# Fitting a nanobody to the helix and strand of a MutS-like domain

A tryptophan juts from a helix on the target, and several nanobody side chains gather around its broad ring. A lysine and a histidine lie just beyond it, while a nearby strand offers its backbone for hydrogen bonding. This surface belongs to a DNA mismatch repair protein MutS-like N-terminal domain-containing protein from Bacteroidales.

Target sequence: METNNQNQEKSLLESYNWMKSKHPDAVFLFRSGDSYEAYKGDAERIGHTLSIGVSKESVGDMGTIPVVSFPMADLDVNLPKLIRKGLRVAICDKR

Starting nanobody: QVQLQESGGGLVQPGGSLRLSCAASGSIFSVLPMGWYRQDPGKGRELVALIDIGGDTLYAGSVKGRFTISRDNAKNTVYLEMSSLKPEDTAVYYCNALILTRRGILTQFWGQGTQVTVSS

Predicted structure:
């Protein structure tokens, strides 16, 4: 009795790693419910740039990794800060 | 405004073949990774295949050797050639693309889905 979240998170790890390998200069934001999340090195770069705490969270088959999260409503404030720092930003769905 | 339009789904017998297509259109600077996900009712979407602009691919283990992804960059179109189809391949197949819509911002887009049913 597997849940939809387990299957989505397995697909997330494979696609995230592959996309990072092709776009190492981009930081990835994943929409998860009412929040955007970033993972691993992207979490640390985004957290530093936005002065947001980085936490360690279990994310599917990625294990316990650095995560940054902020409300979806804050994107209009946060995205320009990332762009102004010269980051290329990829906006994706966690699914 | 960006749209992804899928086609090519349908009903096939086990062992059969189908070819899916998906074209990206609208206000596009460039289309980077394109690909396919699939979803059974009540389940999350699972990766099927991805292809980058240079032609490098990623396949889910369950489809490797049976499915082939390709793209036509001039048409911003991705294809999935499915062979040796099995009943467990039955799903809605969603086109996906990561698209540069303006400077510095890549956005993921999804098609509306096309049904593939593998049944005797």
């Amino acid at each position: 009795m597997e849940t939809n979240n387990q299957n989505q998170e397995k697909s997330l790890l494979e696609s995230y790693n592959w996309m990072k390998s092709k776009h190492p200069d981009a930081v990835f934001l994943f929409r998860s419910g009412d929040s955007y999340e970033a993972y691993k090195g992207d979490a640390e770069r985004i957290g530093h740039t936005l002065s947001i705490g980085v936490s360690k969270e279990s994310v599917g088959d990625m294990g316990t990794i650095p995560v940054v999260s902020f409300p979806m409503a804050d994107l209009d404030v946060n995205l320009p800060k990332l762009i102004r720092k010269g980051l290329r930003v990829a906006i994706c769905d966690k699914r | 405004q960006v749209q992804l339009q899928e086609s090519g789904g349908g009903l096939v017998q086990p062992g059969g073949s189908l070819r899916l297509s998906c074209a990206a259109s609208g206000s596009i600077f460039s289309v980077l990774p394109m690909g396919w996900y699939r979803q059974d009712p009540g389940k999350g979407r699972e990766l099927v295949a991805l292809i980058d602009i240079g032609g490098d691919t990623l396949y889910a283990g369950s489809v490797k050797g049976r499915f082939t992804i390709s793209r036509d960059n001039a048409k911003n179109t991705v294809y999935l050639e499915m062979s040796s189809l099995k009943p467990e391949d039955t799903a809605v197949y969603y086109c996906n693309a990561l698209i540069l819509t303006r400077r510095g911002i890549l956005t993921q887009f999804w098609g509306q889905g096309t049904q593939v049913t593998v049944s005797s």

All structures and binding effects here are inferred by computation, and none has been measured. Residues are numbered sequentially along each chain, with no antibody numbering scheme.

In the starting model, the binder's CDR1 and CDR2 loops cover the target's W18, K22 and H23. CDR3 runs alongside the target strand from V89 to D93, and framework residues add contacts at the margins. Each candidate is made from the current lead, meaning the best design so far, and is compared with it.

## CDR3 along the target strand

The first candidate combines L50I in CDR2 with Q108Y in CDR3, and is a far poorer predicted binder. In the current lead, L50 rests against the target's S15 and W18. Binder Q108 pairs its backbone with target I91, touches C92 and hydrogen bonds to the backbone of D93. The edited nanobody cannot be placed reliably, so there are no new contacts to show which edit is responsible.

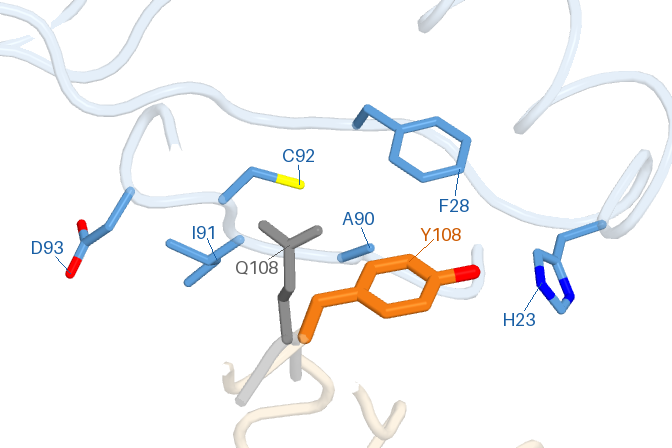
Q108Y beside target I91, C92 and D93, with the old side chain in gray, the new one in orange and target residues in blue. These views use one predicted model apiece and draw its polar contacts as dashes; the discussion ignores those that don't recur across predictions.

T107I, a single edit in CDR3, is predicted to be helpful and is carried forward. Threonine and isoleucine both only graze target I91. Elsewhere, binder I105 gains a contact with target I83, while binder D52 loses its salt bridge to K22, L98 leaves A90 and G104 loses a backbone bond to V89. These changes do not readily explain the gain.

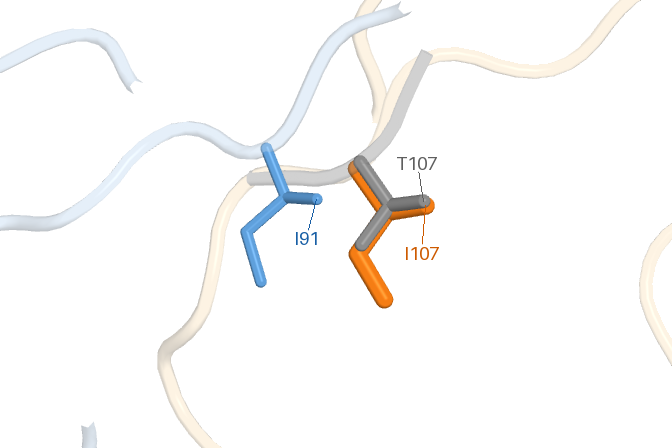
T107I next to target I91.

Pairing D52P in CDR2 with L106Y in CDR3 gives a poorer predicted binder. Proline still meets the target's W18 and K22, and tyrosine keeps leucine's packing against target R88 and A90, along with its backbone bonds. Binder D56, however, loses both its packing and its salt bridge with K22. The lysine may be left short of acidic partners, though a cost from the larger ring at 106 cannot be excluded.

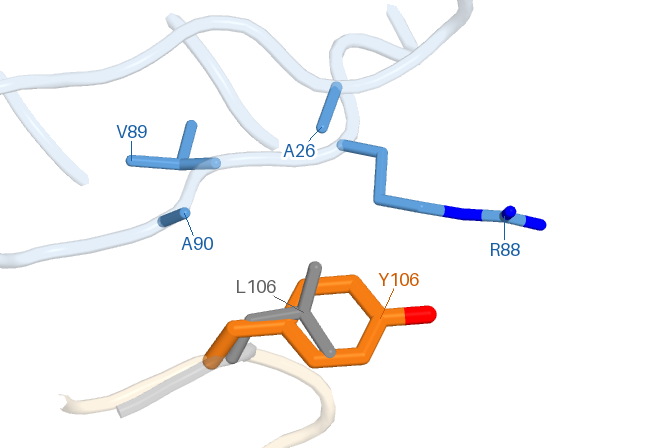
L106Y among target A26, R88, V89 and A90.

## Around the target's R88 and H23

The CDR3 edit L100Y is predicted to be harmless, with no clear benefit. Leucine has no consistent target partner here, and tyrosine only brushes R88. Binder L98 and G104 recover their contacts with the target strand, but the current lead stays in place.

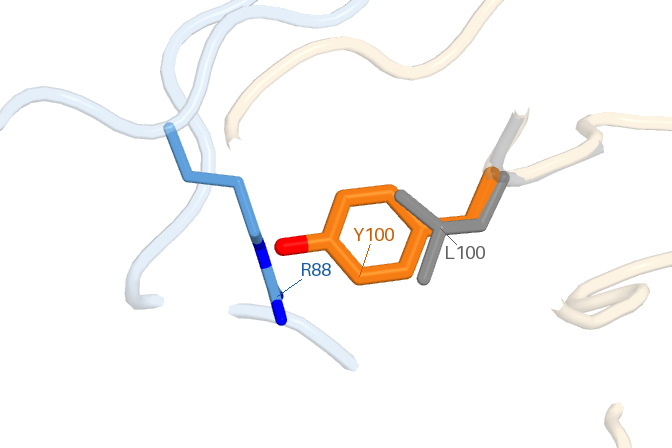
L100Y near target R88.

With L32Y in CDR1 and R103V in CDR3, the nanobody is a better predicted binder, and both edits are kept. Tyrosine preserves leucine's contact with target H23 and adds a hydrogen bond to R88. Position 103 has no lasting target contact before or after. The new bond is a plausible reason for the gain, but removing the arginine could also matter through charge or loop shape.

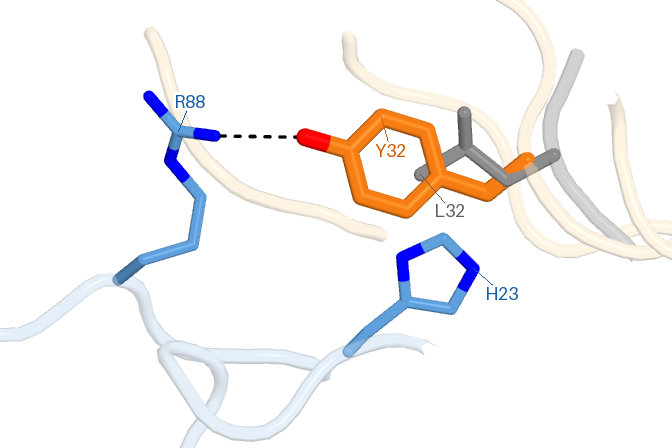
L32Y with target H23 and R88.

Y32F together with L100Y is predicted to be very harmful. Phenylalanine still lies against target H23 but lacks the hydroxyl to bond with R88. Binder L100 packs against R88 in the current lead, and its replacement does not. Losing both contacts to the arginine may explain the drop. An edit that is harmless in one design, as L100Y is earlier, can have more to disturb in another.

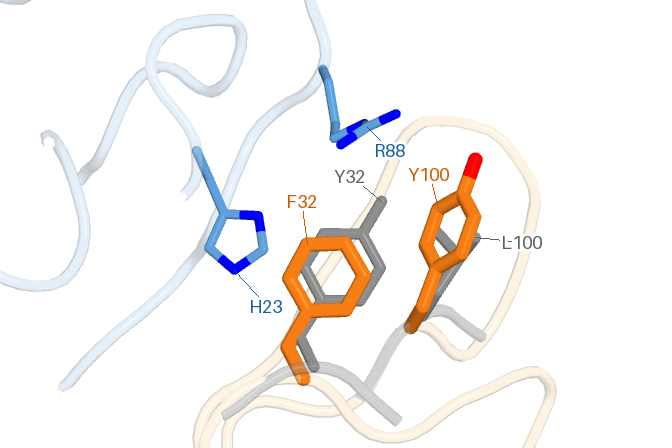
Y32F and L100Y shown with target H23 and R88.

## The end of the helix and the neighboring strand

A candidate carrying P33D in CDR1 and I107T in CDR3 is about as good a predicted binder as the current lead, and is not kept. Aspartate trades proline's packing against target W18 and H23 for a hydrogen bond to H23, while position 107 still just skims I91. Among other shifts, binder D52 regains its salt bridge to K22 and Y32 loses its bond to R88. Because I107T undoes a helpful edit, a gain and a loss may be cancelling.

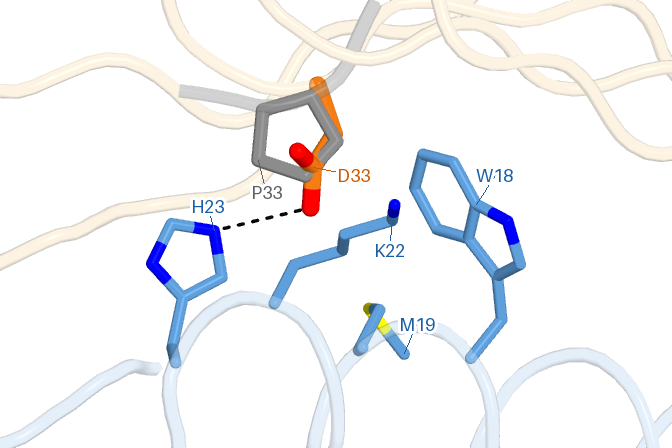
P33D facing target W18, M19, K22 and H23.

The adjacent CDR3 edits I105M and L106P are predicted to be strongly harmful. In the current lead, I105 touches target I83, and L106 forms backbone hydrogen bonds with target V89 and I91. No dependable bound structure emerges for the candidate. Proline has no backbone NH to donate and fits poorly in paired strands, so it is the likelier culprit, although methionine is not tested separately.

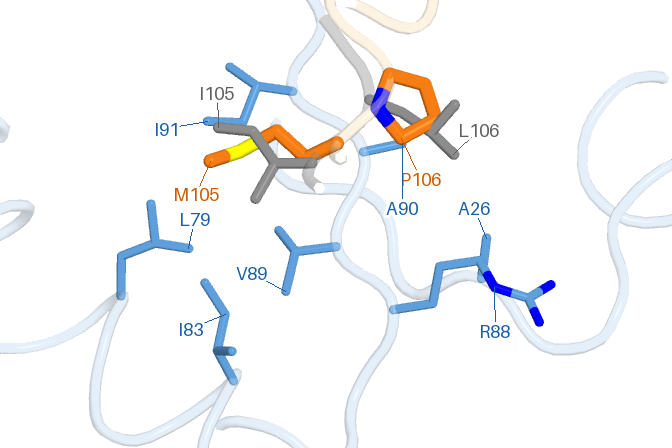
L106P and I105M alongside target L79, I83 and the stretch from R88 to I91.

Combining S30R and P33D, both in CDR1, yields a better predicted binder, which becomes the current lead. Neither residue at 30 holds a target contact. Where proline offers only packing, D33 hydrogen bonds to the target's W18 and H23 and sits against W18 and K22. A carboxylate suits this spot because both rings can donate a hydrogen bond and the lysine is positive. Binder D52 also regains its salt bridge and L98 meets H23, while Y32 loses its bond to R88, and Y37 and L50 lose target S15. The contacts point to aspartate, but R30 may share the credit.

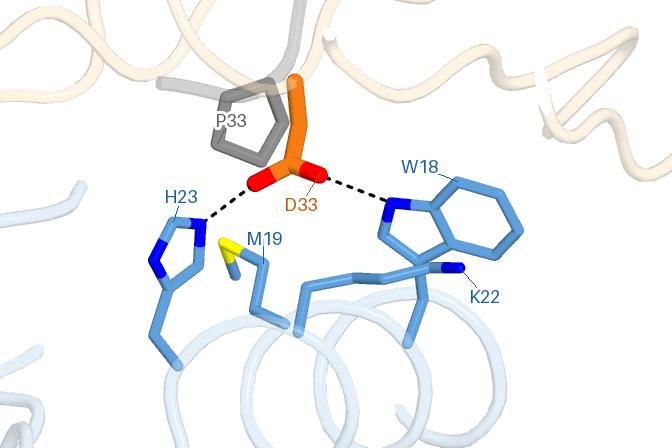
P33D amid target W18, M19, K22 and H23.

I51W in CDR2 plus I107L in CDR3 makes a much poorer predicted binder. The two isoleucines have only glancing contacts, with target W18 and I91 respectively, and the candidate's position on the target is uncertain. Residue 51 usually points into a nanobody's own fold, so a bulky tryptophan might distort CDR2. The contacts themselves give no answer.

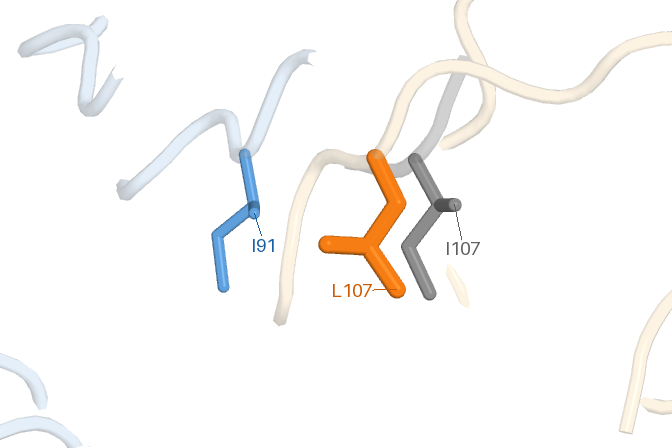
I107L beside target I91.

## The cluster of W18, K22 and H23

Editing CDR1 with Y32M and D33Y is predicted to be harmful. Methionine maintains the contact with target H23. Tyrosine at 33 lies against target W18 and M19 but makes neither of aspartate's hydrogen bonds, and binder L98 parts from H23. This suggests that a larger surface is a poor substitute for well-placed polar contacts, although Y32M may contribute.

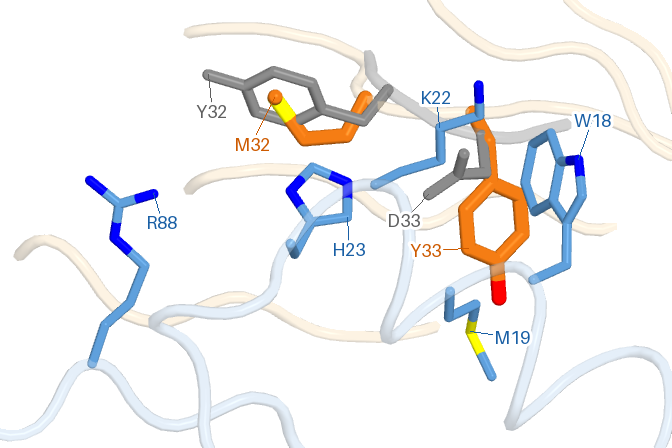
D33Y and Y32M with target W18, M19, K22, H23 and R88.

Y32L with the CDR3 edit L98H produces a far poorer predicted binder. Position 32 again stays on target H23, but histidine at 98 meets M19 instead of H23. Binder L106 also shifts, gaining H23 and losing R88. A polar ring at 98 may unsettle the packing between helix and strand, and the loss of tyrosine could add to the cost.

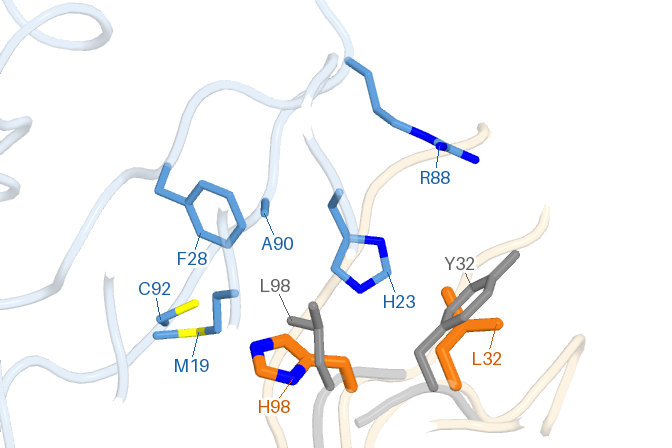
L98H and Y32L near target M19, H23, F28 and R88.

On its own, D52I in CDR2 is predicted to be severely harmful. The aspartate packs against target W18 and K22 and forms a salt bridge with the lysine. With isoleucine, no trustworthy arrangement of the complex is found. An earlier lead manages without that salt bridge, so the cost probably goes beyond one bond, perhaps reflecting a branched, greasy side chain in a polar spot.

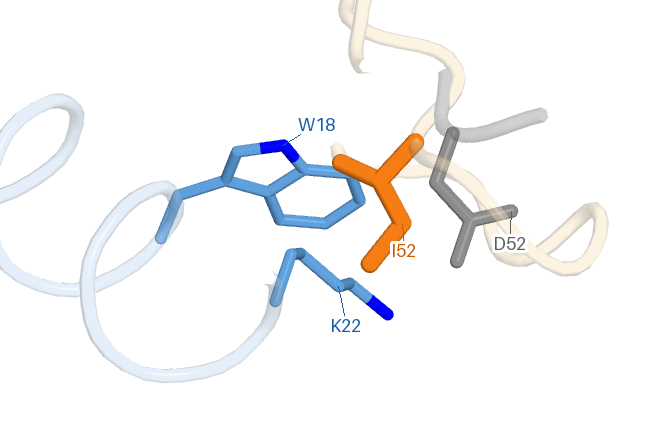
D52I laid onto the earlier design's pose, beside target W18 and K22.

## Packing across helix and strand

The candidate with L50R and Q108Y is a much poorer predicted binder. It replaces a leucine that touches target W18 and a glutamine that engages target I91, C92 and D93, and it cannot be placed with confidence. Both candidates containing Q108Y fare this way, but each also changes L50, so the blame cannot be divided.

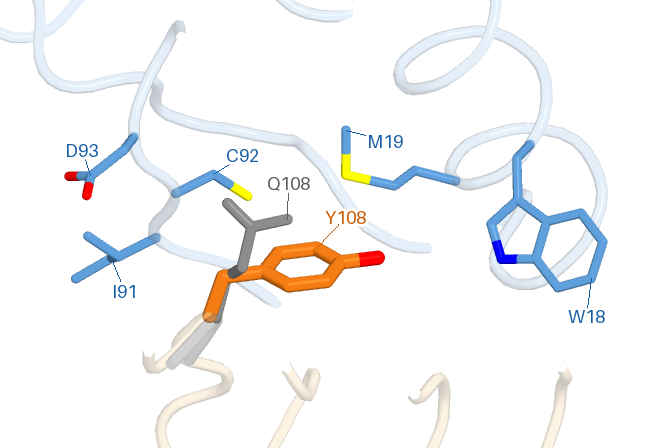
Q108Y with target W18, M19, I91, C92 and D93.

L106A in CDR3 is predicted to be harmful. Alanine keeps the backbone bonds to target V89 and I91 and still touches A90, but no longer reaches R88. Some framework contacts shift too, with binder L47 losing its packing against S11 and E14. Since the strand pairing survives, the leucine side chain appears to have value of its own.

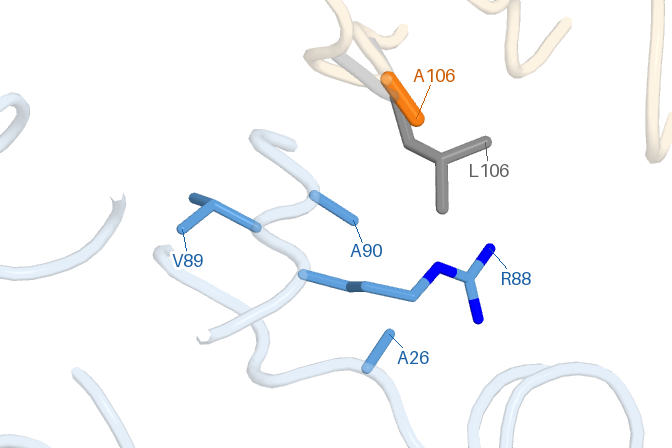
L106A opposite target A26, R88, V89 and A90.

D33Y joined by T57W in CDR2 gives a poorer predicted binder. Position 57 hardly reaches target W18 with either side chain. Tyrosine at 33 again gives up the hydrogen bonds to W18 and H23 while packing against W18 and M19. Seeing the same exchange with a different companion edit strengthens the case for aspartate, without isolating it.

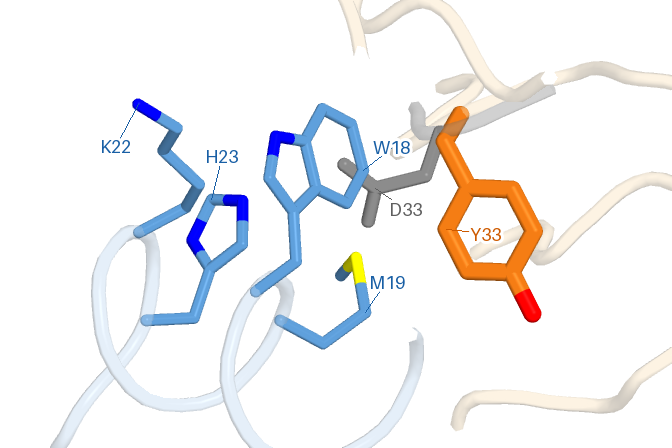
D33Y against target W18, M19, K22 and H23.

Together, Y32P and L106G are predicted to be very harmful. Proline still contacts target H23. Glycine retains the backbone bonds to the target strand but loses the packing against both R88 and A90. The drop is larger than with alanine, which could reflect the missing side chain, a more flexible CDR3 or the proline's constraint on CDR1.

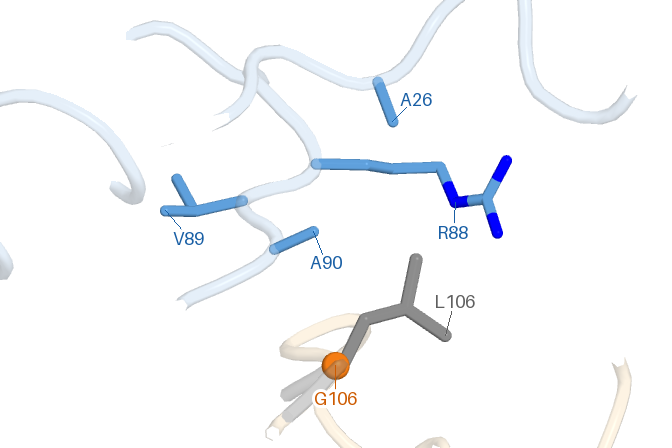
L106G beside target A26, R88, V89 and A90.

## The whole interface

The best design overall carries S30R, L32Y, P33D, R103V and T107I. It is a far better predicted binder than the starting nanobody, and its interface is modelled with confidence.

Final sequence: QVQLQESGGGLVQPGGSLRLSCAASGSIFRVYDMGWYRQDPGKGRELVALIDIGGDTLYAGSVKGRFTISRDNAKNTVYLEMSSLKPEDTAVYYCNALILTRVGILIQFWGQGTQVTVSS

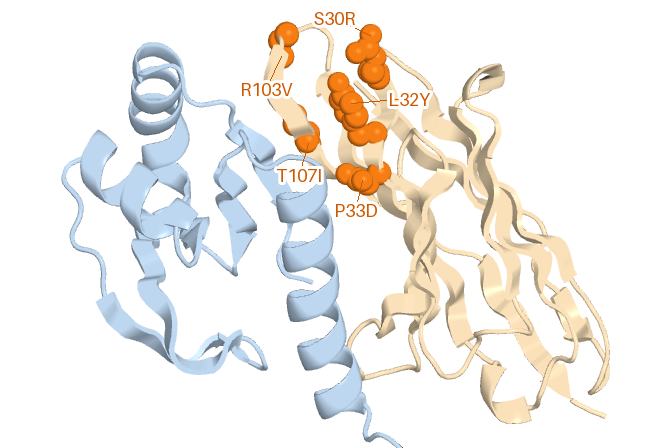
The final complex, with the target in pale blue, the binder in pale orange and side chains that differ from the start as orange spheres.

Around the target's W18, K22 and H23, the predictions favor small acidic side chains with nonpolar neighbors. Binder D33 hydrogen bonds to both rings, and D52 and D56 pair with the lysine. Binder L50 and L58 lie against W18, while Y32 and L98 cover H23. Farther along the helix, framework L47 holds the target's S11 and E14.

Along the target strand, they favor a CDR3 that pairs through its backbone at 106 and 108. Leucine at 106 adds packing against target R88 and A90, and glutamine at 108 reaches D93. Isoleucine is preferred to threonine at 107, despite making little direct contact.

The clearest things to avoid, each tested alone, are isoleucine in place of D52 and a shortened side chain at 106. Paired edits also argue, less directly, against proline at 106, tyrosine at 33 or 108, histidine at 98, and replacing Y32, L50 or I51.